# Substitutions in a minibinder against an HxlR-type helix-turn-helix protein

The target is a bacterial protein containing an HxlR-type helix-turn-helix (HTH) domain, a fold that typically binds DNA.

Target sequence: MDKNKKYNCFFEFTLDIVGGKWKPIILYYININSVARHSELKRFIPSINERMLTRQLRELEEDNLIERKVYPVVPPKVEYRLTEYGKSLIPILKSLVLWGKDYAKAIKFDNFKMDLPE

Starting binder, a 91-residue minibinder: MSEELRRLVRRLRRLFRRVFERLGEDVEELERDFRDIRRRLRRGESVSRNLAYYDGLGYSYYDNGKITPEEMMAIYEAIERIRRILREAAQ

Predicted complex (target, then binder):
């Protein structure tokens, strides 16, 4: 979120926080697995590169939607999990998934990799 | 800016430059970022966001098998030493 930006409406503000191609998918994955590492997110979203993934995770952390945990091993292990605010978005993301499933059925679109977890 | 801090920032830049060249990443963007880091430090401005980005990027490359454990440790140590110096300067 940009503290200096004036938003035209709350929807624009919401999209600036959680919009775009990557952030909803990142939050979705972390919810399903409770915790995620960089490599697991990259594997789930193979089209994102490491620089973009790092930028997205930093922004989500700055907006208090995810939290970062560093384990004191050598080299350090880094994991991400949802905050309470991040969890509060999950019902909204699930509604988007349900809409997508219904829409895919309506247009007879079935080109999905496999049974994806909800 | 202390000589130790200047040396650590230069080491961090060199570590990432070698990695970027090997991986075909945007070296020009890296150089711009590090010029900005040095400028901020000379002005007494915060570099915490810059350090957080490169810390996260190091872990991303390491976790994805793109850098060695030795490279990850060198990056981690340089960033932690920079952070320690900046904390001590801020009291």
């Amino acid at each position: 979120m940009d503290k200096n930006k004036k938003y035209n409406c709350f929807f624009e503000f919401t999209l600036d926080i959680v919009g775009g191609k990557w952030k909803p998918i990142i939050l979705y994955y972390i919810n399903i697995n409770s915790v995620a590492r960089h490599s697991e997110l990259k594997r789930f979203i193979p089209s994102i590169n490491e620089r973009m993934l790092t930028r997205q995770l930093r922004e989500l952390e700055e907006d208090n939607l995810i939290e970062r945990k560093v384990y004191p091993v050598v080299p350090p292990k880094v994991e991400y999990r949802l905050t309470e605010y991040g969890k509060s978005l999950i019902p909204i993301l699930k509604s988007l998934v349900l809409w997508g499933k219904d829409y895919a059925k309506a247009i007879k679109f079935d080109n999905f990799k496999m049974d994806l977890p909800e | 800016m202390s000589e130790e801090l200047r040396r650590l920032v230069r080491r961090l830049r060199r570590l990432f430059r070698r990695v970027f060249e090997r991986l075909g990443e945007d070296v020009e963007e890296l150089e711009r970022d590090f010029r900005d880091i040095r400028r901020r430090l000379r002005r007494g401005e915060s570099v915490s966001r810059n350090l957080a980005y490169y810390d996260g990027l190091g872990y991303s490359y390491y976790d994805n098998g793109k850098i060695t454990p030795e490279e990850m440790m060198a990056i981690y140590e340089a960033i932690e030493r920079i952070r320690r110096i900046l904390r001590e300067a801020a009291q």

The site on the target spans helical residues H38, S39, K42, E50, R51, T54, R55, R58 and E62, strand residues R68, K77 and V78, and loop residues R37, N49, V74, P75 and P76.

All structures and binding outcomes here come from computation, not experiment. Every substitution is in the binder, and each mutant is compared with the parent sequence, meaning the best design up to that point.

## F20E

Should F20E be avoided?

Result: No, it greatly boosts predicted binding and enters the parent sequence. In binder helix 1, F20 packs against target R51, whereas E20 forms a salt bridge with it. Around the same arginine, binder D33 gains a salt bridge, E29 gains packing and Y53 gains a hydrogen bond to the backbone. Target R51 apparently prefers a carboxylate here to an aromatic ring.

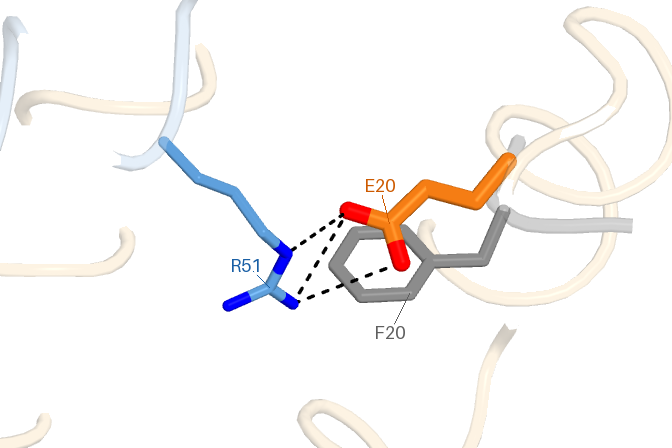
F20E beside target R51, with the old side chain in gray, the new one in orange and target residues in blue. These views use one predicted model apiece and draw its polar contacts as dashes; a bond that most other predictions lack is treated as absent in the text.

## D26G + G56D

Should D26G + G56D go into an affinity-maturation round?

Result: Yes, predicted binding improves, and both join the parent sequence. Binder loop residue D26 has no lasting target contact, and G26 only grazes target R51. In helix 3, G56 skims target H38 and T54, while D56 packs on target R58 and forms salt bridges with R58 and R68. Binder D55 loses its bridge to that R68. The new charge pairing is a plausible benefit, but this mutant cannot apportion the credit.

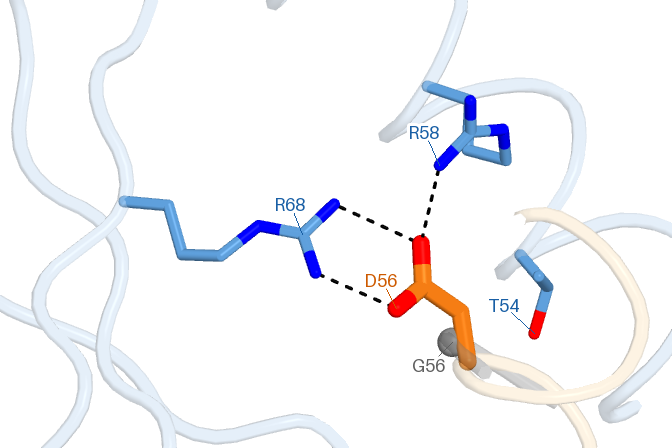
G56D with target T54, R58 and R68.

## M72L

Would M72L strengthen the binder's grip on the target?

Result: Yes, the modelled grip tightens, and L72 enters the parent sequence. In binder helix 4, M72 packs on target P75, yet L72 only brushes P75 and P76. Binder P69 and Y76 gain packing on those prolines, and D63 on target H38. Leucine may help indirectly by letting its neighbours settle.

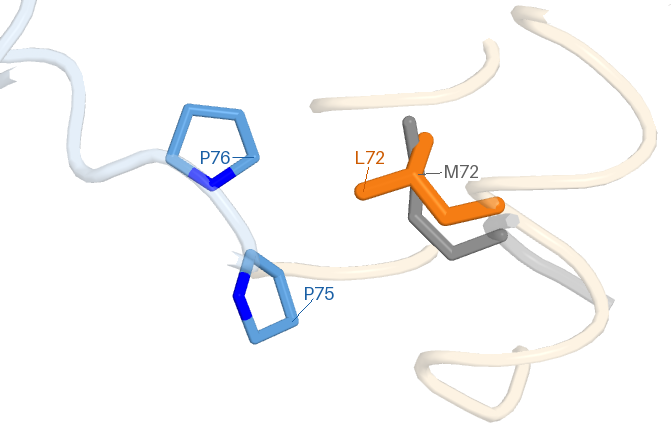
M72L with target P75 and P76.

## L30I

Does L30I favour or disfavour binding?

Result: It strongly disfavours predicted binding, so L30 stays. In binder helix 2, L30 grazes target R51, and I30 makes no lasting contact. Binder E29 loses its salt bridge to target R55, and Y54 its packing on target R51. Isoleucine branches closer to the backbone, which may disturb the helix that positions these contacts.

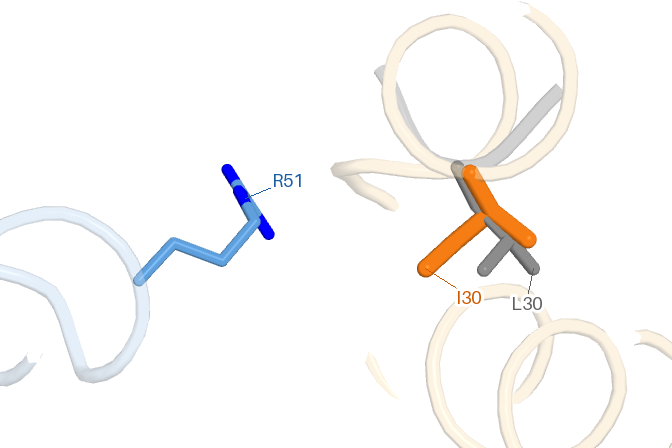
L30I with target R51.

## E20K

Should I expect E20K to leave binding intact, or change it?

Result: Expect a large predicted change for the worse, so E20 stays. The parent's E20 forms a salt bridge with target R51, while the mutant yields no reliable bound structure. Lysine probably turns that attraction into repulsion.

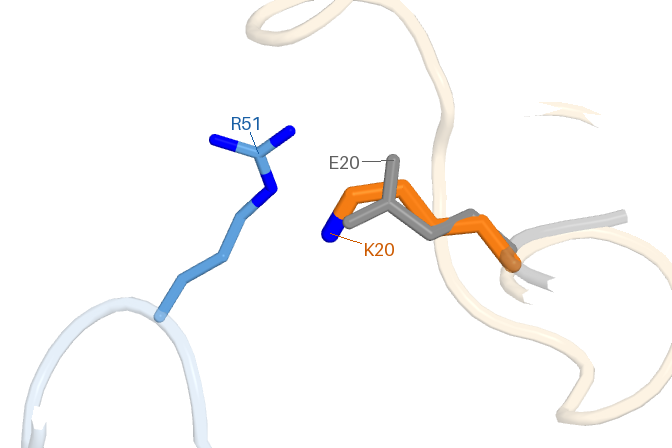
E20K with target R51, the mutant overlaid on the earlier design's pose.

## Y61R

Should Y61R be avoided?

Result: Yes, predicted binding drops sharply, and Y61 stays. In binder helix 3, Y61 packs on target E50. R61 forms a salt bridge with that glutamate but also brings positive charge near target R51. Binder L57 loses packing on target E50, and Y59 on target H38. Repulsion and lost packing seem to outweigh the new bridge.

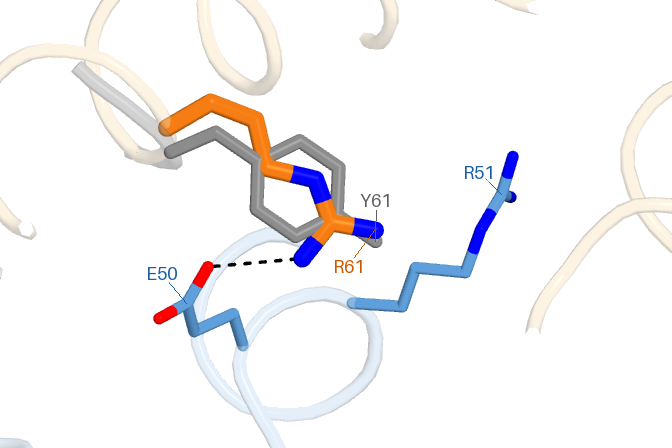
Y61R with target E50 and R51.

## S60N

Should S60N go into an affinity-maturation round?

Result: No, it badly undermines predicted binding, so S60 stays. In binder helix 3, S60 hydrogen-bonds to target H38 and packs on H38 and E50. N60 still packs on the histidine but bonds to target T54 instead. Binder D63 loses its bond to the target H38 backbone, and Y59 stops packing on that residue. The larger amide may crowd a spot that suits serine.

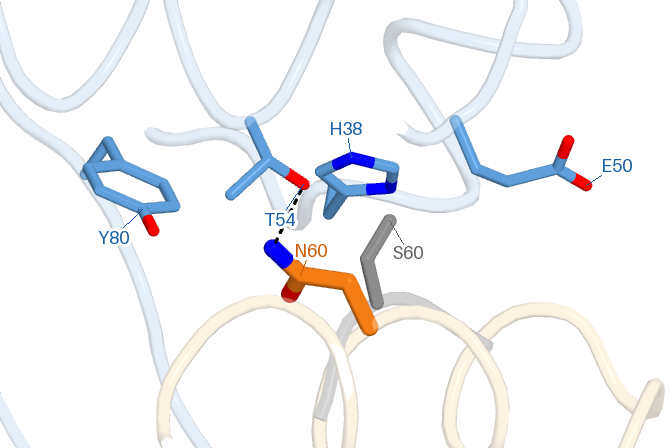
S60N with target H38, E50, T54 and Y80.

## A52W

Would A52W strengthen the binder's grip?

Result: No, the modelled grip is much weaker, and A52 stays. In binder helix 3, A52 lightly touches target R58. W52 packs on it, but binder Y53 and D56 lose their own packing there, as does D63 on target R37. The bulky ring seems to displace useful contacts.

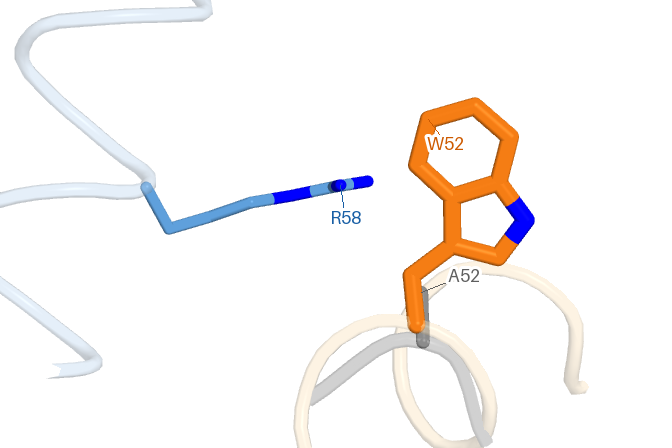
A52W with target R58.

## Y53E + L57D

Does Y53E + L57D favour or disfavour binding?

Result: It heavily disfavours predicted binding, and neither substitution is kept. In the parent's helix 3, Y53 hydrogen-bonds to the target R51 backbone and packs on target T54, R55 and R58, while L57 packs on target E50 and R51. The mutant has no dependable bound structure. Acids probably cannot replace this packing even among arginines, though either substitution could be responsible.

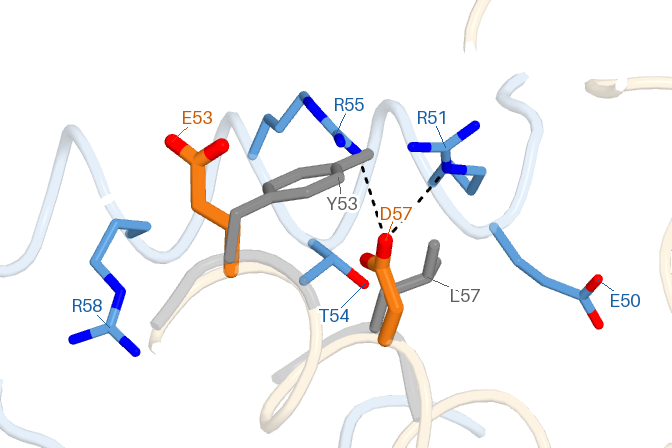
Y53E + L57D with target E50, R51, T54, R55 and R58.

## R49G

Should I expect R49G to leave binding intact, or change it?

Result: Expect it to leave predicted binding about the same, so the parent sequence keeps R49. This helix 3 arginine forms a salt bridge with target E62, whereas G49 merely skims target R58. The bridge appears dispensable.

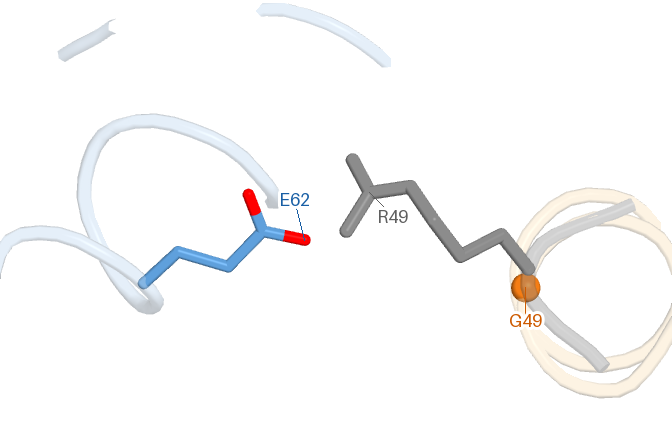
R49G with target E62.

## Y54P

Should Y54P be avoided?

Result: Yes, predicted binding falls steeply, and Y54 stays. Binder Y54 hydrogen-bonds to and packs on target R51, but P54 holds no lasting contact. Binder D56 also loses packing on target R58. Proline lacks a backbone NH, so it may distort helix 3 as well as removing the tyrosine's contacts.

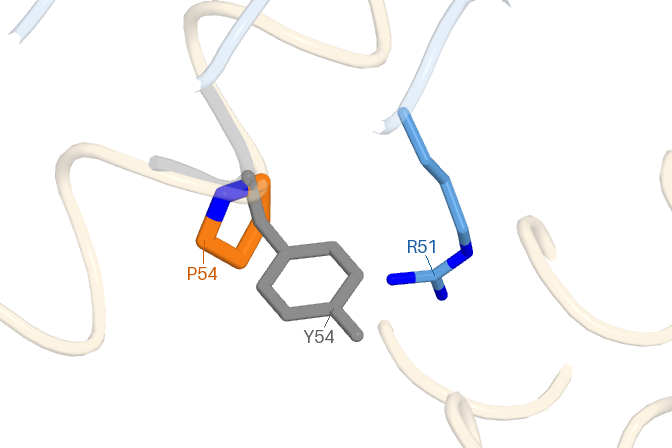
Y54P with target R51.

## E25N + S60E

Should E25N + S60E go into an affinity-maturation round?

Result: No, predicted binding suffers severely, and neither is kept. In the parent, loop residue E25 lies near the like-charged target E50, and S60 sits against target H38 and E50. No trustworthy complex emerges for the mutant. N25 could relieve repulsion, but E60 would put bulk and negative charge beside target E50. That reading fits S60N, although the two effects are not separated.

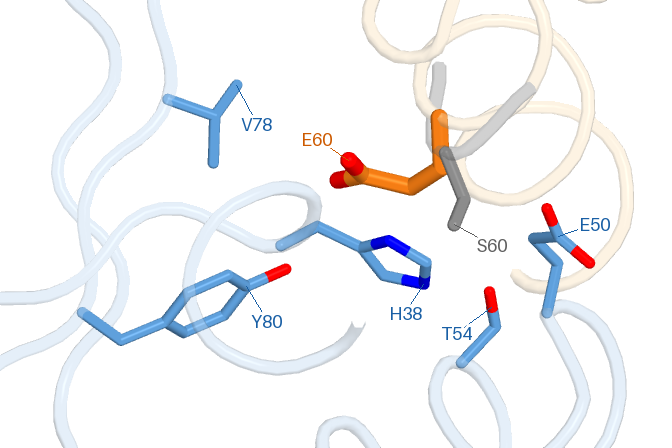
S60E with target H38, E50, T54, V78 and Y80.

## E20T

Would E20T strengthen the binder's grip?

Result: No, the modelled grip weakens, so E20 stays. Threonine loses the salt bridge to target R51 and makes no lasting contact. Binder Y54 also loses packing on target R51, and D63 on target R37. A neutral residue costs less than lysine does, consistent with charge mattering here.

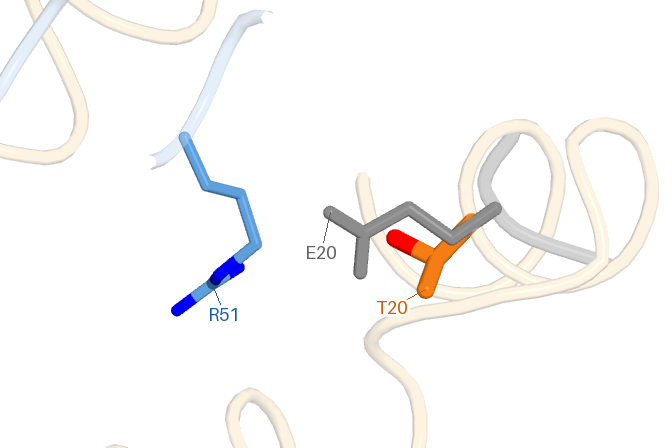
E20T with target R51.

## L57I + S60N

Does L57I + S60N favour or disfavour binding?

Result: It strongly disfavours predicted binding, and neither is kept. Binder residue 57 shifts its packing from target E50 and R51 to R51 and T54. N60 again swaps the hydrogen bond to target H38 for one to T54, and binder Y53 loses its bond to the target R51 backbone. S60N alone causes a large predicted loss, so isoleucine's own effect is unclear.

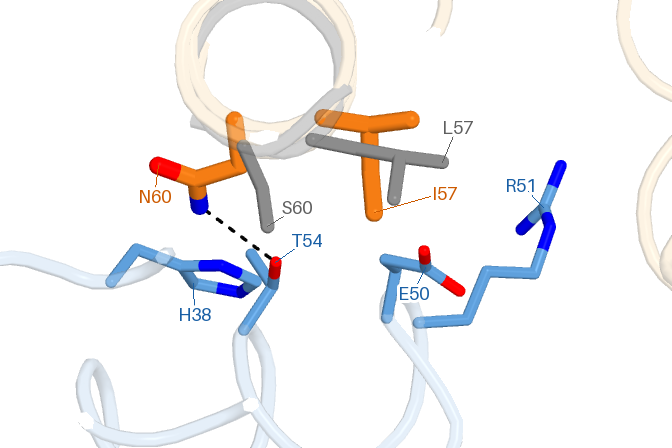
L57I + S60N with target H38, E50, R51 and T54.

## D56S

Should I expect D56S to leave binding intact, or change it?

Result: Expect a predicted change for the worse, so D56 stays. The aspartate's salt bridges to target R58 and R68 give way to faint contacts with target H38, T54, R58 and R68. This single substitution supports the idea that the acid contributes to the earlier D26G + G56D gain.

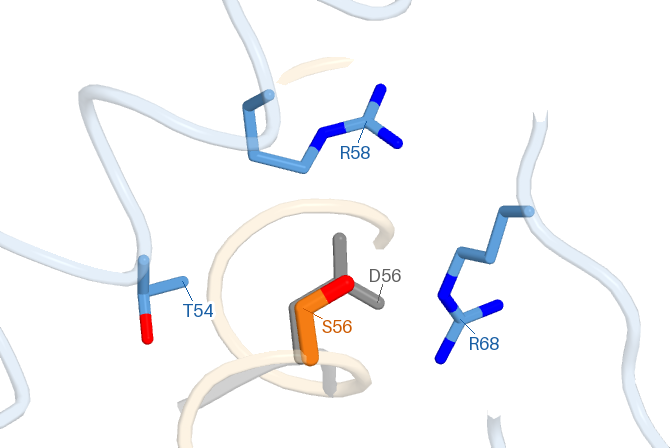
D56S with target T54, R58 and R68.

## G26R

Should G26R be avoided?

Result: Yes, predicted binding drops, and G26 stays. The glycine grazes target R51, R26 makes no lasting contact, and binder P69 loses packing on target P75. These contacts do not clearly explain the drop. The binder loop may prefer glycine's flexibility.

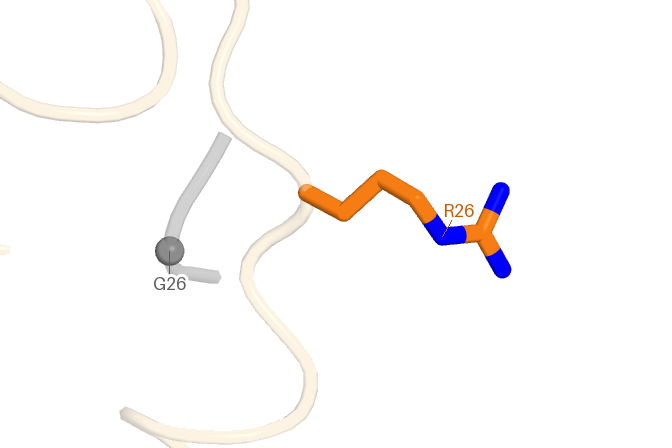
G26R, with the old binder overlaid on the new pose and no target residue near enough to draw.

## R49H + Y59T

Should R49H + Y59T go into an affinity-maturation round?

Result: No, it greatly undermines predicted binding, and neither is kept. Binder H49 gives up the salt bridge to target E62, only brushing it and R58. In helix 3, Y59 packs on target H38, P76, K77 and V78 and hydrogen-bonds to the P76 and V78 backbone, whereas T59 just grazes V78. Since R49G is neutral, losing the tyrosine is the likelier cause, though Y59T is not tried alone.

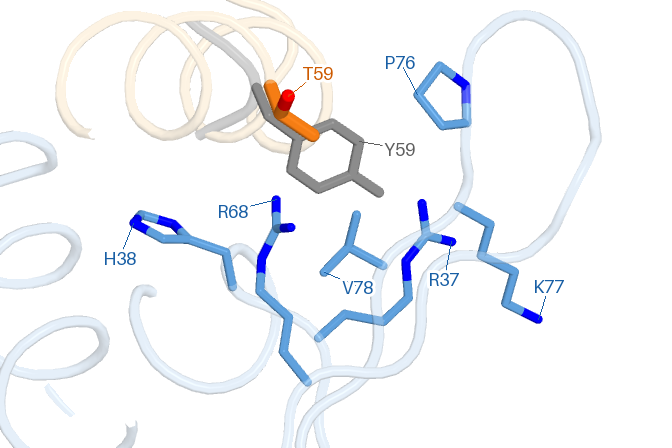
Y59T with target R37, H38, R68, P76, K77 and V78.

## What the target wants from a binder

The best design carries F20E + D26G + G56D + M72L. Its modelled interface is confident, and its predicted binding is far better than the starting binder's.

Final sequence: MSEELRRLVRRLRRLFRRVEERLGEGVEELERDFRDIRRRLRRGESVSRNLAYYDDLGYSYYDNGKITPEELMAIYEAIERIRRILREAAQ

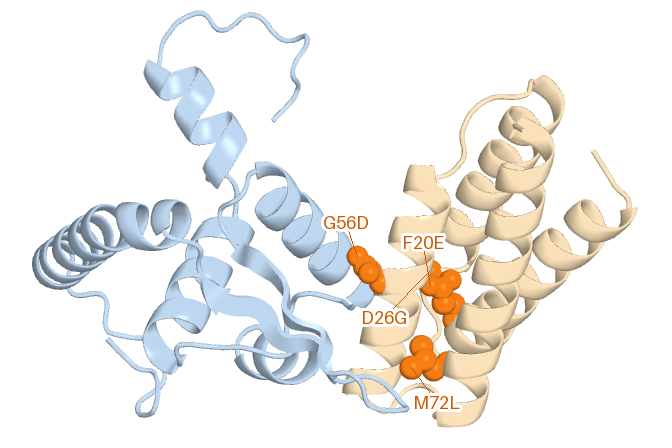
The final complex, with the target in pale blue, the binder in pale orange and side chains that differ from the start as orange spheres.

The predictions favour acids facing the target's arginines. Binder E20 pairs with target R51, supported by E29 and D33, and binder D56 pairs with target R58 and R68. Binder D63 bridges to target R37 and hydrogen-bonds to H38 and S39, though it is never varied.

They also favour keeping the packing face of binder helix 3: tyrosine at 54 and 61, and probably tyrosine at 53 and 59 and leucine at 57, which change only in pairs. Position 60 does best with a small serine that bonds to target H38. Away from that helix, leucine is preferred at 30 and 72 and glycine at 26, while the salt bridge from binder R49 appears optional.

The predictions argue against positive charge near target R51, added bulk at binder positions 52 and 60, proline at 54, and trading both Y53 and L57 for acids. A new contact seems to help only when the surrounding interface can accommodate it.